# Substitutions in a minibinder against chemotaxis protein CheW

The target was chemotaxis protein CheW from a Gemmatimonadaceae bacterium.

Target sequence: MGSTRTLLFRVGERVYGCDIAAVREIVPFRPATRLPGAPPYVLGLINLRGILTTVLDLGGWLEPERSPAEGGSIVLVDHGARHVGLAVDEMLDVQGIVPEPLGDVASGRGGVLKGVGRMDETVVILLDVSTLVEQVLA

Starting minibinder sequence: GYPYIKFYLPPPAEILDEDLDEEVRERKIYEFGKIIKKELIELGFYRKVEVRFKDNEFVVRVILR

A model of the two together, with the target as the first chain:
Amino acid sequence: MGSTRTLLFRVGERVYGCDIAAVREIVPFRPATRLPGAPPYVLGLINLRGILTTVLDLGGWLEPERSPAEGGSIVLVDHGARHVGLAVDEMLDVQGIVPEPLGDVASGRGGVLKGVGRMDETVVILLDVSTLVEQVLA
Amino acid sequence: GYPYIKFYLPPPAEILDEDLDEEVRERKIYEFGKIIKKELIELGFYRKVEVRFKDNEFVVRVILR
């Protein structure tokens, strides 16, 4: 039972984490070109040095009534050949987190919420980035 | 047919470089236009994607799925 190096970030009032191995890069938030017909949580496209990246509003996906993201950071993730960024409100830290399963409670968001952990006294909600991207960009 | 919806994408900075050879610029424009079309089709929101370059921007026209 060991810890996993976990990237920690805040969305709204909650702290989330994902495996740092899934993270390619972190950049400051920047406006995306809106994509007609896309769901509200798809902010749009950005061009990062010739690479088109789809930016997802993680807060908007988790809490649909929330206003669209306008700041913070974008966590760039590797997912096959897909270039995806997750807009988050604040980057926090990288720490070893010991995951605990959600138990028999239905997996949140189709397996996107894979468990919980702790950063000192704060509960961390652990995300499976690959599952999240697959569900958002089906 | 179905109506097109138009939007714009900024080009990579190298395409806007005034010192770039014209034939190289045209080739880079063509290649990046193909990248735009491929990526947009793969997102799954559109049944048709048309890409042109005009006035230093990529002009994208799509038909929703």

All structures and outcomes were computed, and none was measured experimentally.

## Design 1: Tyr46→Met

The starting sequence served as the template, in which binder loop residue Tyr46 lay against target Pro36 and hydrogen-bonded to its backbone. With Met substituted, the predicted verdict was a severely impaired binder. No reliable pose was obtained, but Met lacks both the ring and the hydroxyl, which together probably anchored this loop.

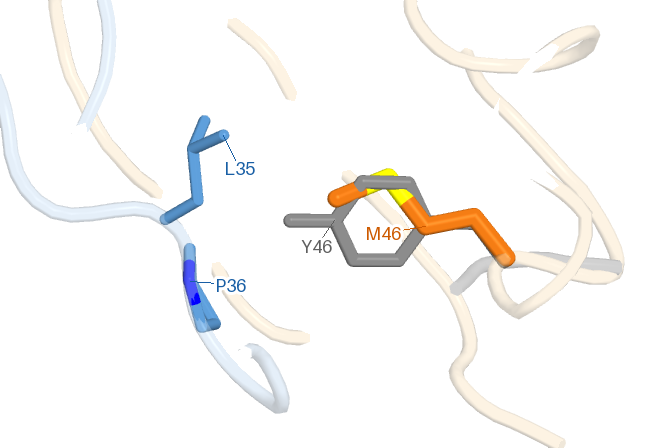
Tyr46→Met overlaid on the template's pose near target Leu35 and Pro36, with the old side chain gray, the new one orange and target residues blue. Dashes in these pictures mark polar contacts in a single prediction; a bond that most other predictions lack is treated as absent in the text.

## Design 2: Tyr8→His and Leu40→Met

Tyr8, in the binder's first strand, grazed target Thr33, while helix residue Leu40 grazed target Leu35 and Leu45. Against CheW, the variant was predicted to perform worse than the template. His8 remained peripheral and Met40 settled against target Leu35, so the contacts did not explain the decline.

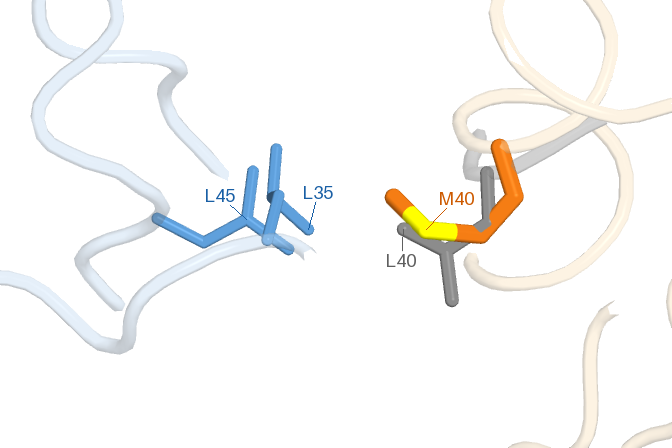
Leu40→Met beside target Leu35 and Leu45.

## Design 3: Pro10→Phe and Phe45→Glu

In the binder's loops, Pro10 lightly touched target Thr33 and Asn47, and Phe45 rested on target Ala38 and Pro39. Next to the template, this variant was expected to bind far worse. It could not be placed with confidence. A carboxylate probably suited the nonpolar patch poorly, although losing the rigid proline may also have contributed.

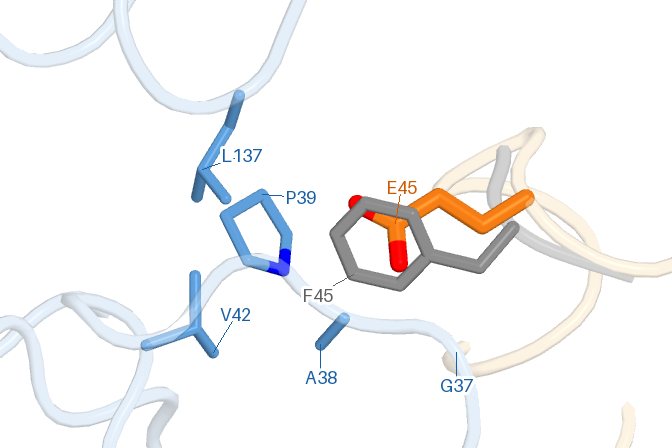
Phe45→Glu overlaid on the template's pose, with target Gly37, Ala38, Pro39, Val42 and Leu137.

## Design 4: Pro10→Val and Leu40→Phe

Both binder residues made only marginal contact, Pro10 with target Thr33 and Asn47, and Leu40 with target Leu35 and Leu45. With these substitutions, predicted affinity fell sharply. The binding pose was uncertain; Val may have loosened the loop, or the bulky Phe may have crowded its neighbors.

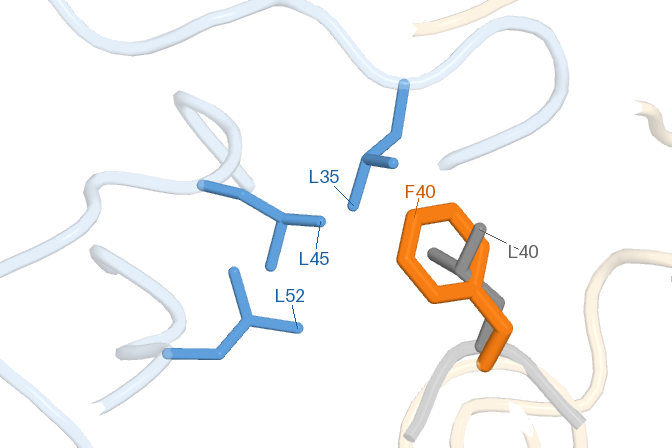
Leu40→Phe with target Leu35, Leu45 and Leu52.

## Design 5: Leu9→Ile and Ile41→Glu

Binder strand residue Leu9 sat against target Thr33 and Leu45, whereas helix residue Ile41 had no persistent partner on CheW. The computed verdict was a roughly equivalent binder, and the template was kept. Ile9 only brushed the same target residues and Glu41 stayed out of the interface, suggesting that the leucine's packing was dispensable.

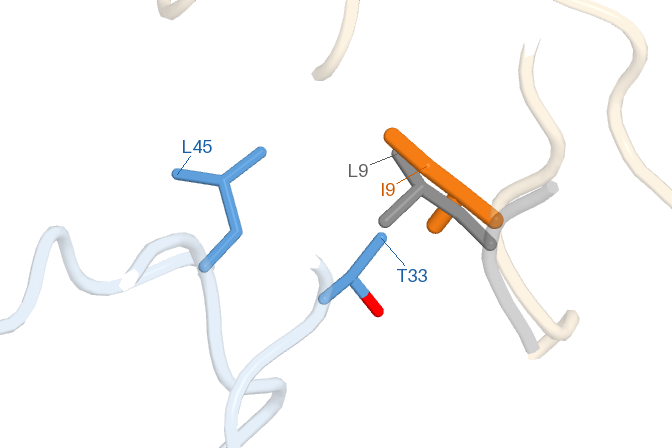
Leu9→Ile beside target Thr33 and Leu45.

## Design 6: Phe32→Leu and Leu64→Met

Phe32, on the binder's helix, covered target Gly50 and Leu52, and Leu64, in the third strand, met target Gly37. The modelled variant performed worse against CheW than the template. Leu32 kept only a glancing contact with target Gly50, and binder Glu39 lost target Leu52. These losses may have outweighed the new contacts of Met64 with target Pro36 and of binder Pro12 with target Asn47 and Gly50.

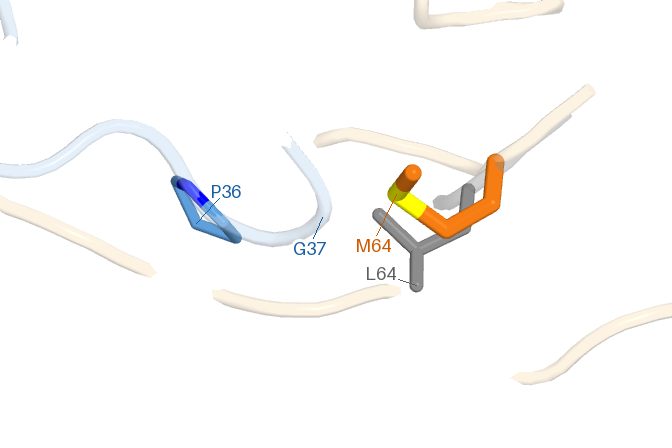
Leu64→Met near target Pro36 and Gly37.

## Design 7: Leu9→Phe and Leu43→Phe

Binder Leu9 contacted target Thr33 and Leu45, and helix residue Leu43 leaned on target Thr54 and Leu137. Compared with the template, the variant was predicted to bind less well. Phe9 additionally reached target Ile46, Asn47 and Leu52, and Phe43 reached target Leu35 and Leu45. Despite further gains nearby, binder Ile36 and Leu64 lost target Leu52 and Gly37, respectively, so the larger rings may have shifted the fit.

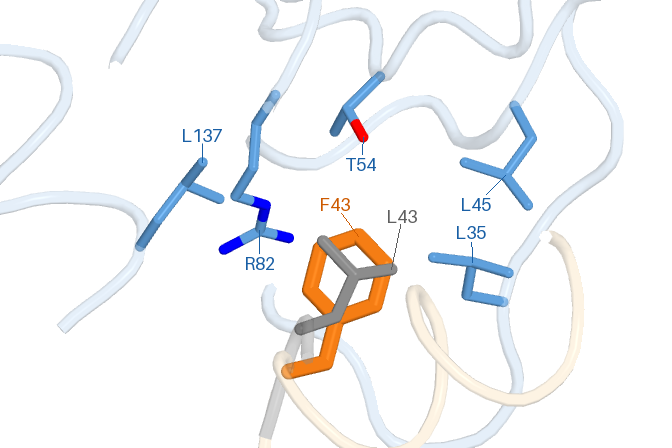
Leu43→Phe among target Leu35, Leu45, Thr54, Arg82 and Leu137.

## Design 8: Glu39→Leu and Phe45→Tyr

Binder helix residue Glu39 lay against target Leu52, and Phe45 against target Ala38 and Pro39. Through this pair of substitutions, predicted affinity rose, and the design became the template. Leu39 spanned target Leu45 and Leu52 and Tyr45 preserved the ring's contacts, although binder Leu43 eased away from target Thr54 and Leu137. Replacing a charge with hydrocarbon beside two leucines plausibly helped, but neither substitution was tested alone.

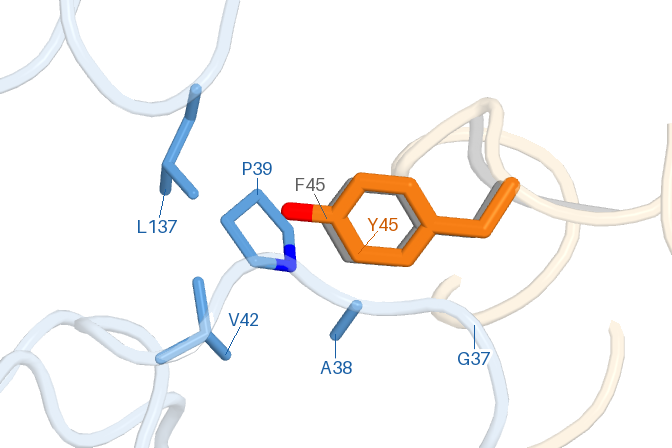
Phe45→Tyr with target Gly37, Ala38, Pro39, Val42 and Leu137.

## Design 9: Leu64→Lys

In the new template, binder Leu64 rested on target Pro36 and Gly37. The Lys variant was judged computationally to be an impaired binder. Lys64 only skimmed both residues, probably because a flexible, charged side chain favors solvent over this uncharged loop.

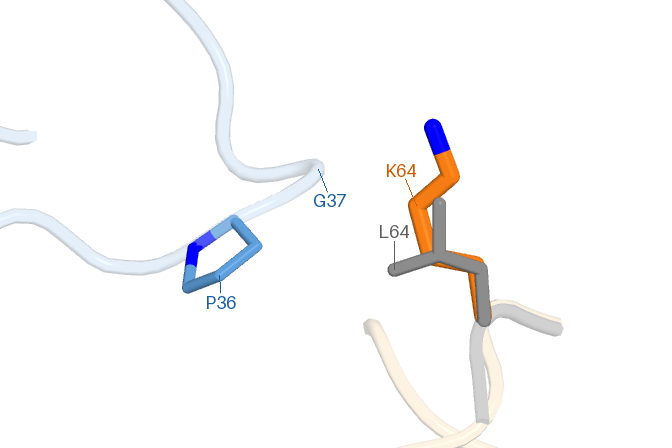
Leu64→Lys near target Pro36 and Gly37.

## Design 10: Tyr8→Leu and Leu43→Asp

Binder Tyr8 grazed target Thr33, and Leu43 now lay loosely beside target Leu35, Thr54 and Leu137. Against CheW, the variant was predicted to fare far worse than the template. Leu8 remained marginal, Asp43 formed a salt bridge with target Arg82, and the binder's Pro11 backbone hydrogen-bonded to target Asn47, while binder Leu64 lost target Gly37. The new polar bonds may not have repaid the cost of placing a charge in largely nonpolar surroundings, though Leu8 could share responsibility.

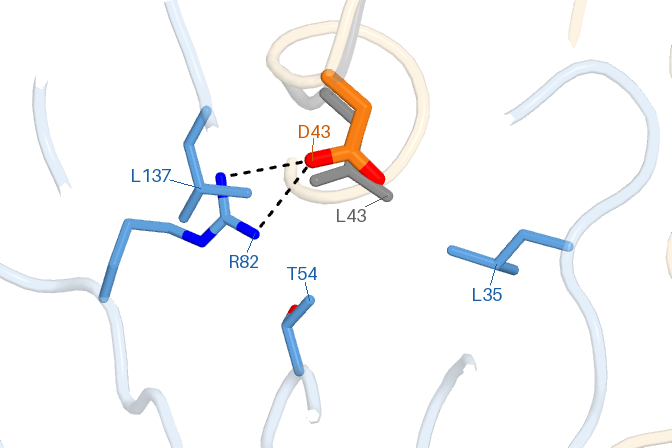
Leu43→Asp among target Leu35, Thr54, Arg82 and Leu137.

## Design 11: Arg65→Gln

The binder's C-terminal Arg65 made no lasting contact with CheW. The Gln variant was expected to bind about as well as the template and was not carried forward. Gln65 likewise found no partner, which probably explained the tolerance, although binder Leu64 slipped off target Gly37.

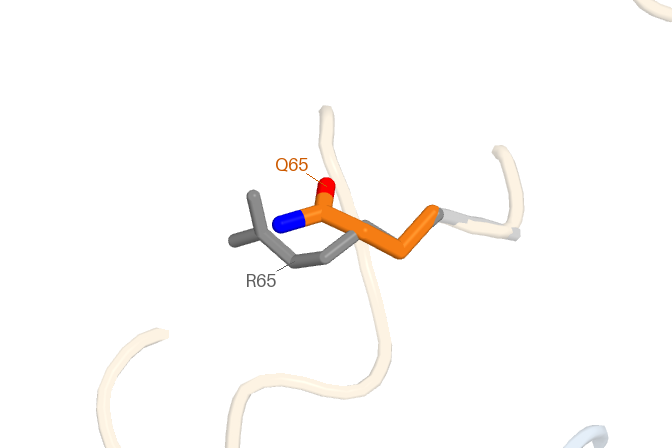
Arg65→Gln, with no target residue near enough to be drawn.

## Design 12: Leu9→Val and Phe32→Tyr

Binder Leu9 contacted target Thr33 and Leu45, and Phe32 lay on target Leu52. With both replaced, predicted affinity held roughly steady, and the template was retained. Val9 withdrew from the interface, whereas Tyr32 kept its packing and hydrogen-bonded to target Asn47. The loss and gain may have cancelled, or both may have been small.

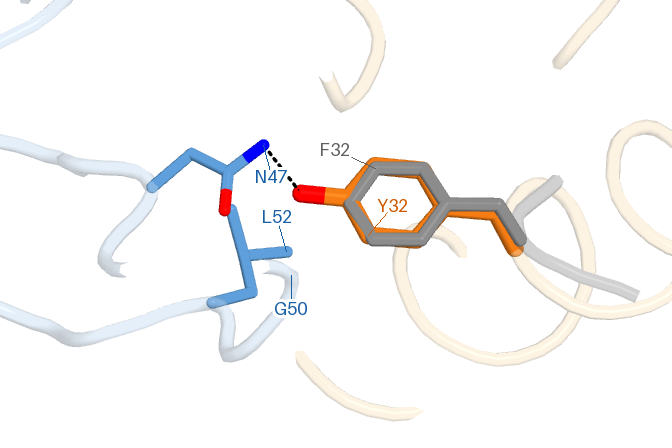
Phe32→Tyr beside target Asn47, Gly50 and Leu52.

## Design 13: Glu42→Leu

Binder helix residue Glu42 lay just within reach of target Arg82. For the Leu variant, the predicted verdict was an impaired binder. Leu42 made similarly slight contact, so the likely cost was the loss of longer-range attraction between opposite charges.

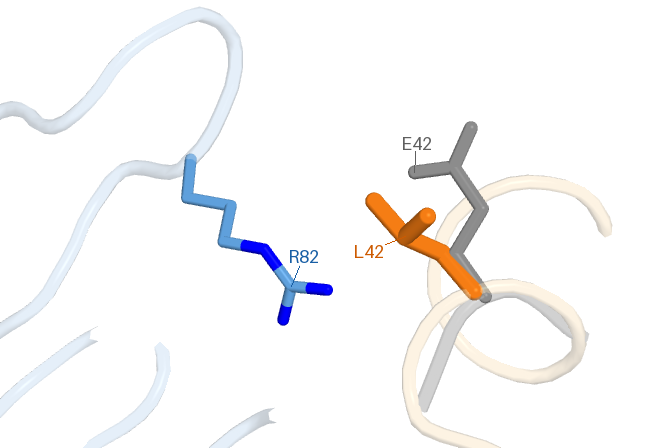
Glu42→Leu near target Arg82.

## Design 14: Pro11→Asn

Binder loop residue Pro11 brushed target Asn47. In the model, the Asn variant performed worse against CheW than the template. Its contact was unchanged and offered no explanation, but proline restricts the backbone and may have held the loop in a useful shape.

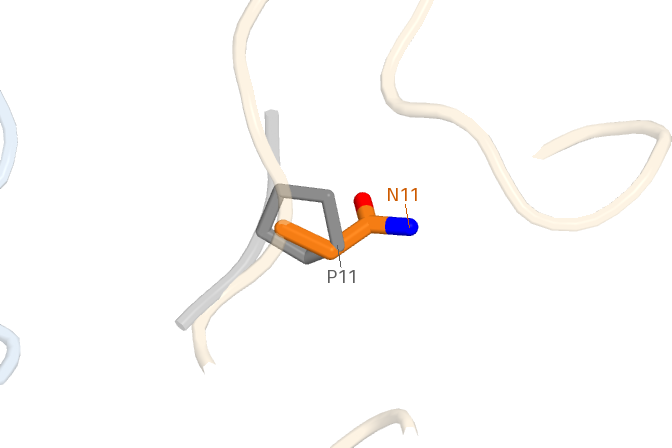
Pro11→Asn, with no target residue within drawing range.

## Design 15: Phe7→Leu and Ile29→Asn

Binder strand residue Phe7 covered target Leu35 and Pro36, while helix residue Ile29 lay outside the interface. Relative to the template, the variant was predicted to bind much more weakly. Leu7 retained only target Pro36, and Asn29 made no stable contact. Reduced nonpolar coverage was a likely cause, though Asn, a poor helix former, may also have unsettled the binder's fold.

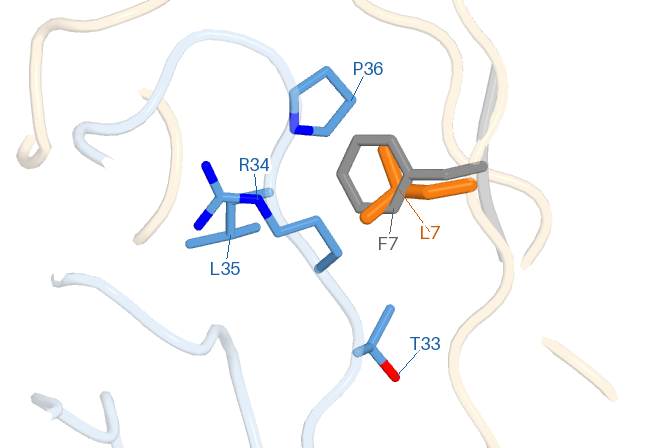
Phe7→Leu with target Thr33, Arg34, Leu35 and Pro36.

## Design 16: Leu9→His

Binder Leu9 sat against target Thr33 and Leu45. On its replacement with His, predicted affinity rose, and the substitution was carried forward. His9 kept those contacts, extended to target Ile46, Asn47 and Leu52, and hydrogen-bonded to target Thr33 and Asn47. The backbone at binder Pro10 and Pro11 also bonded to Asn47, and binder Phe7 gained Thr33. Phe9 had reached the same residues in design 7, albeit alongside another substitution, which suggested that the imidazole's hydrogen bonding mattered more than its bulk.

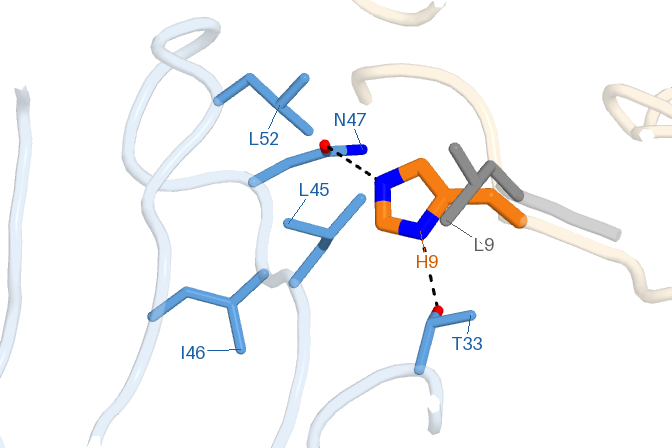
Leu9→His among target Thr33, Leu45, Ile46, Asn47 and Leu52.

## Leu9→His, Glu39→Leu and Phe45→Tyr combined

Design 16, carrying these three substitutions, was the best overall. It was predicted to bind far better than the starting minibinder, and its interface was modelled with confidence.

Final sequence: GYPYIKFYHPPPAEILDEDLDEEVRERKIYEFGKIIKKLLIELGYYRKVEVRFKDNEFVVRVILR

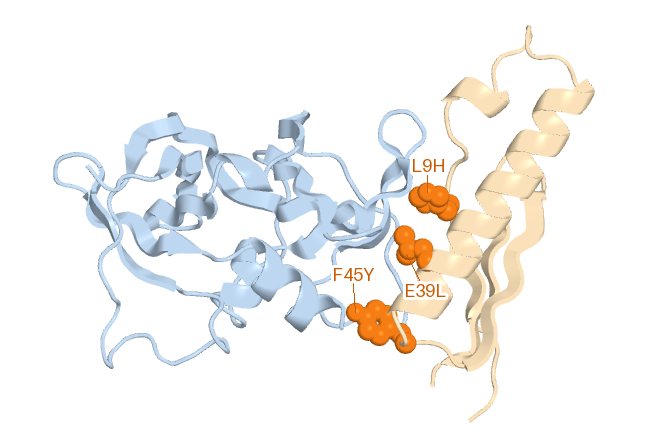
The final complex, with the target pale blue, the binder pale orange and the side chains from Leu9→His, Glu39→Leu and Phe45→Tyr as orange spheres.

The predictions favored a binder that enclosed the target loop from Leu35 to Pro39 with aromatic residues at positions 7, 45 and 46, supported by aliphatic Ile5, Leu40 and Leu64. Target Leu52 was best met by a nonpolar helix face of Phe32, Ile35, Ile36 and Leu39, the last also reaching target Leu45. Target Thr33 and Asn47 favored a hydrogen-bonding ring at binder position 9, followed by prolines at 10 and 11, and Glu was preferred to Leu at binder position 42, near target Arg82.

Single substitutions argued against Met46, Lys64, Leu42 and Asn11 in the binder. Less certainly, because they were tested in pairs, the predictions also disfavored acidic residues at 43 or 45, loss of the ring at 7 or 32, and Met or Phe at 40.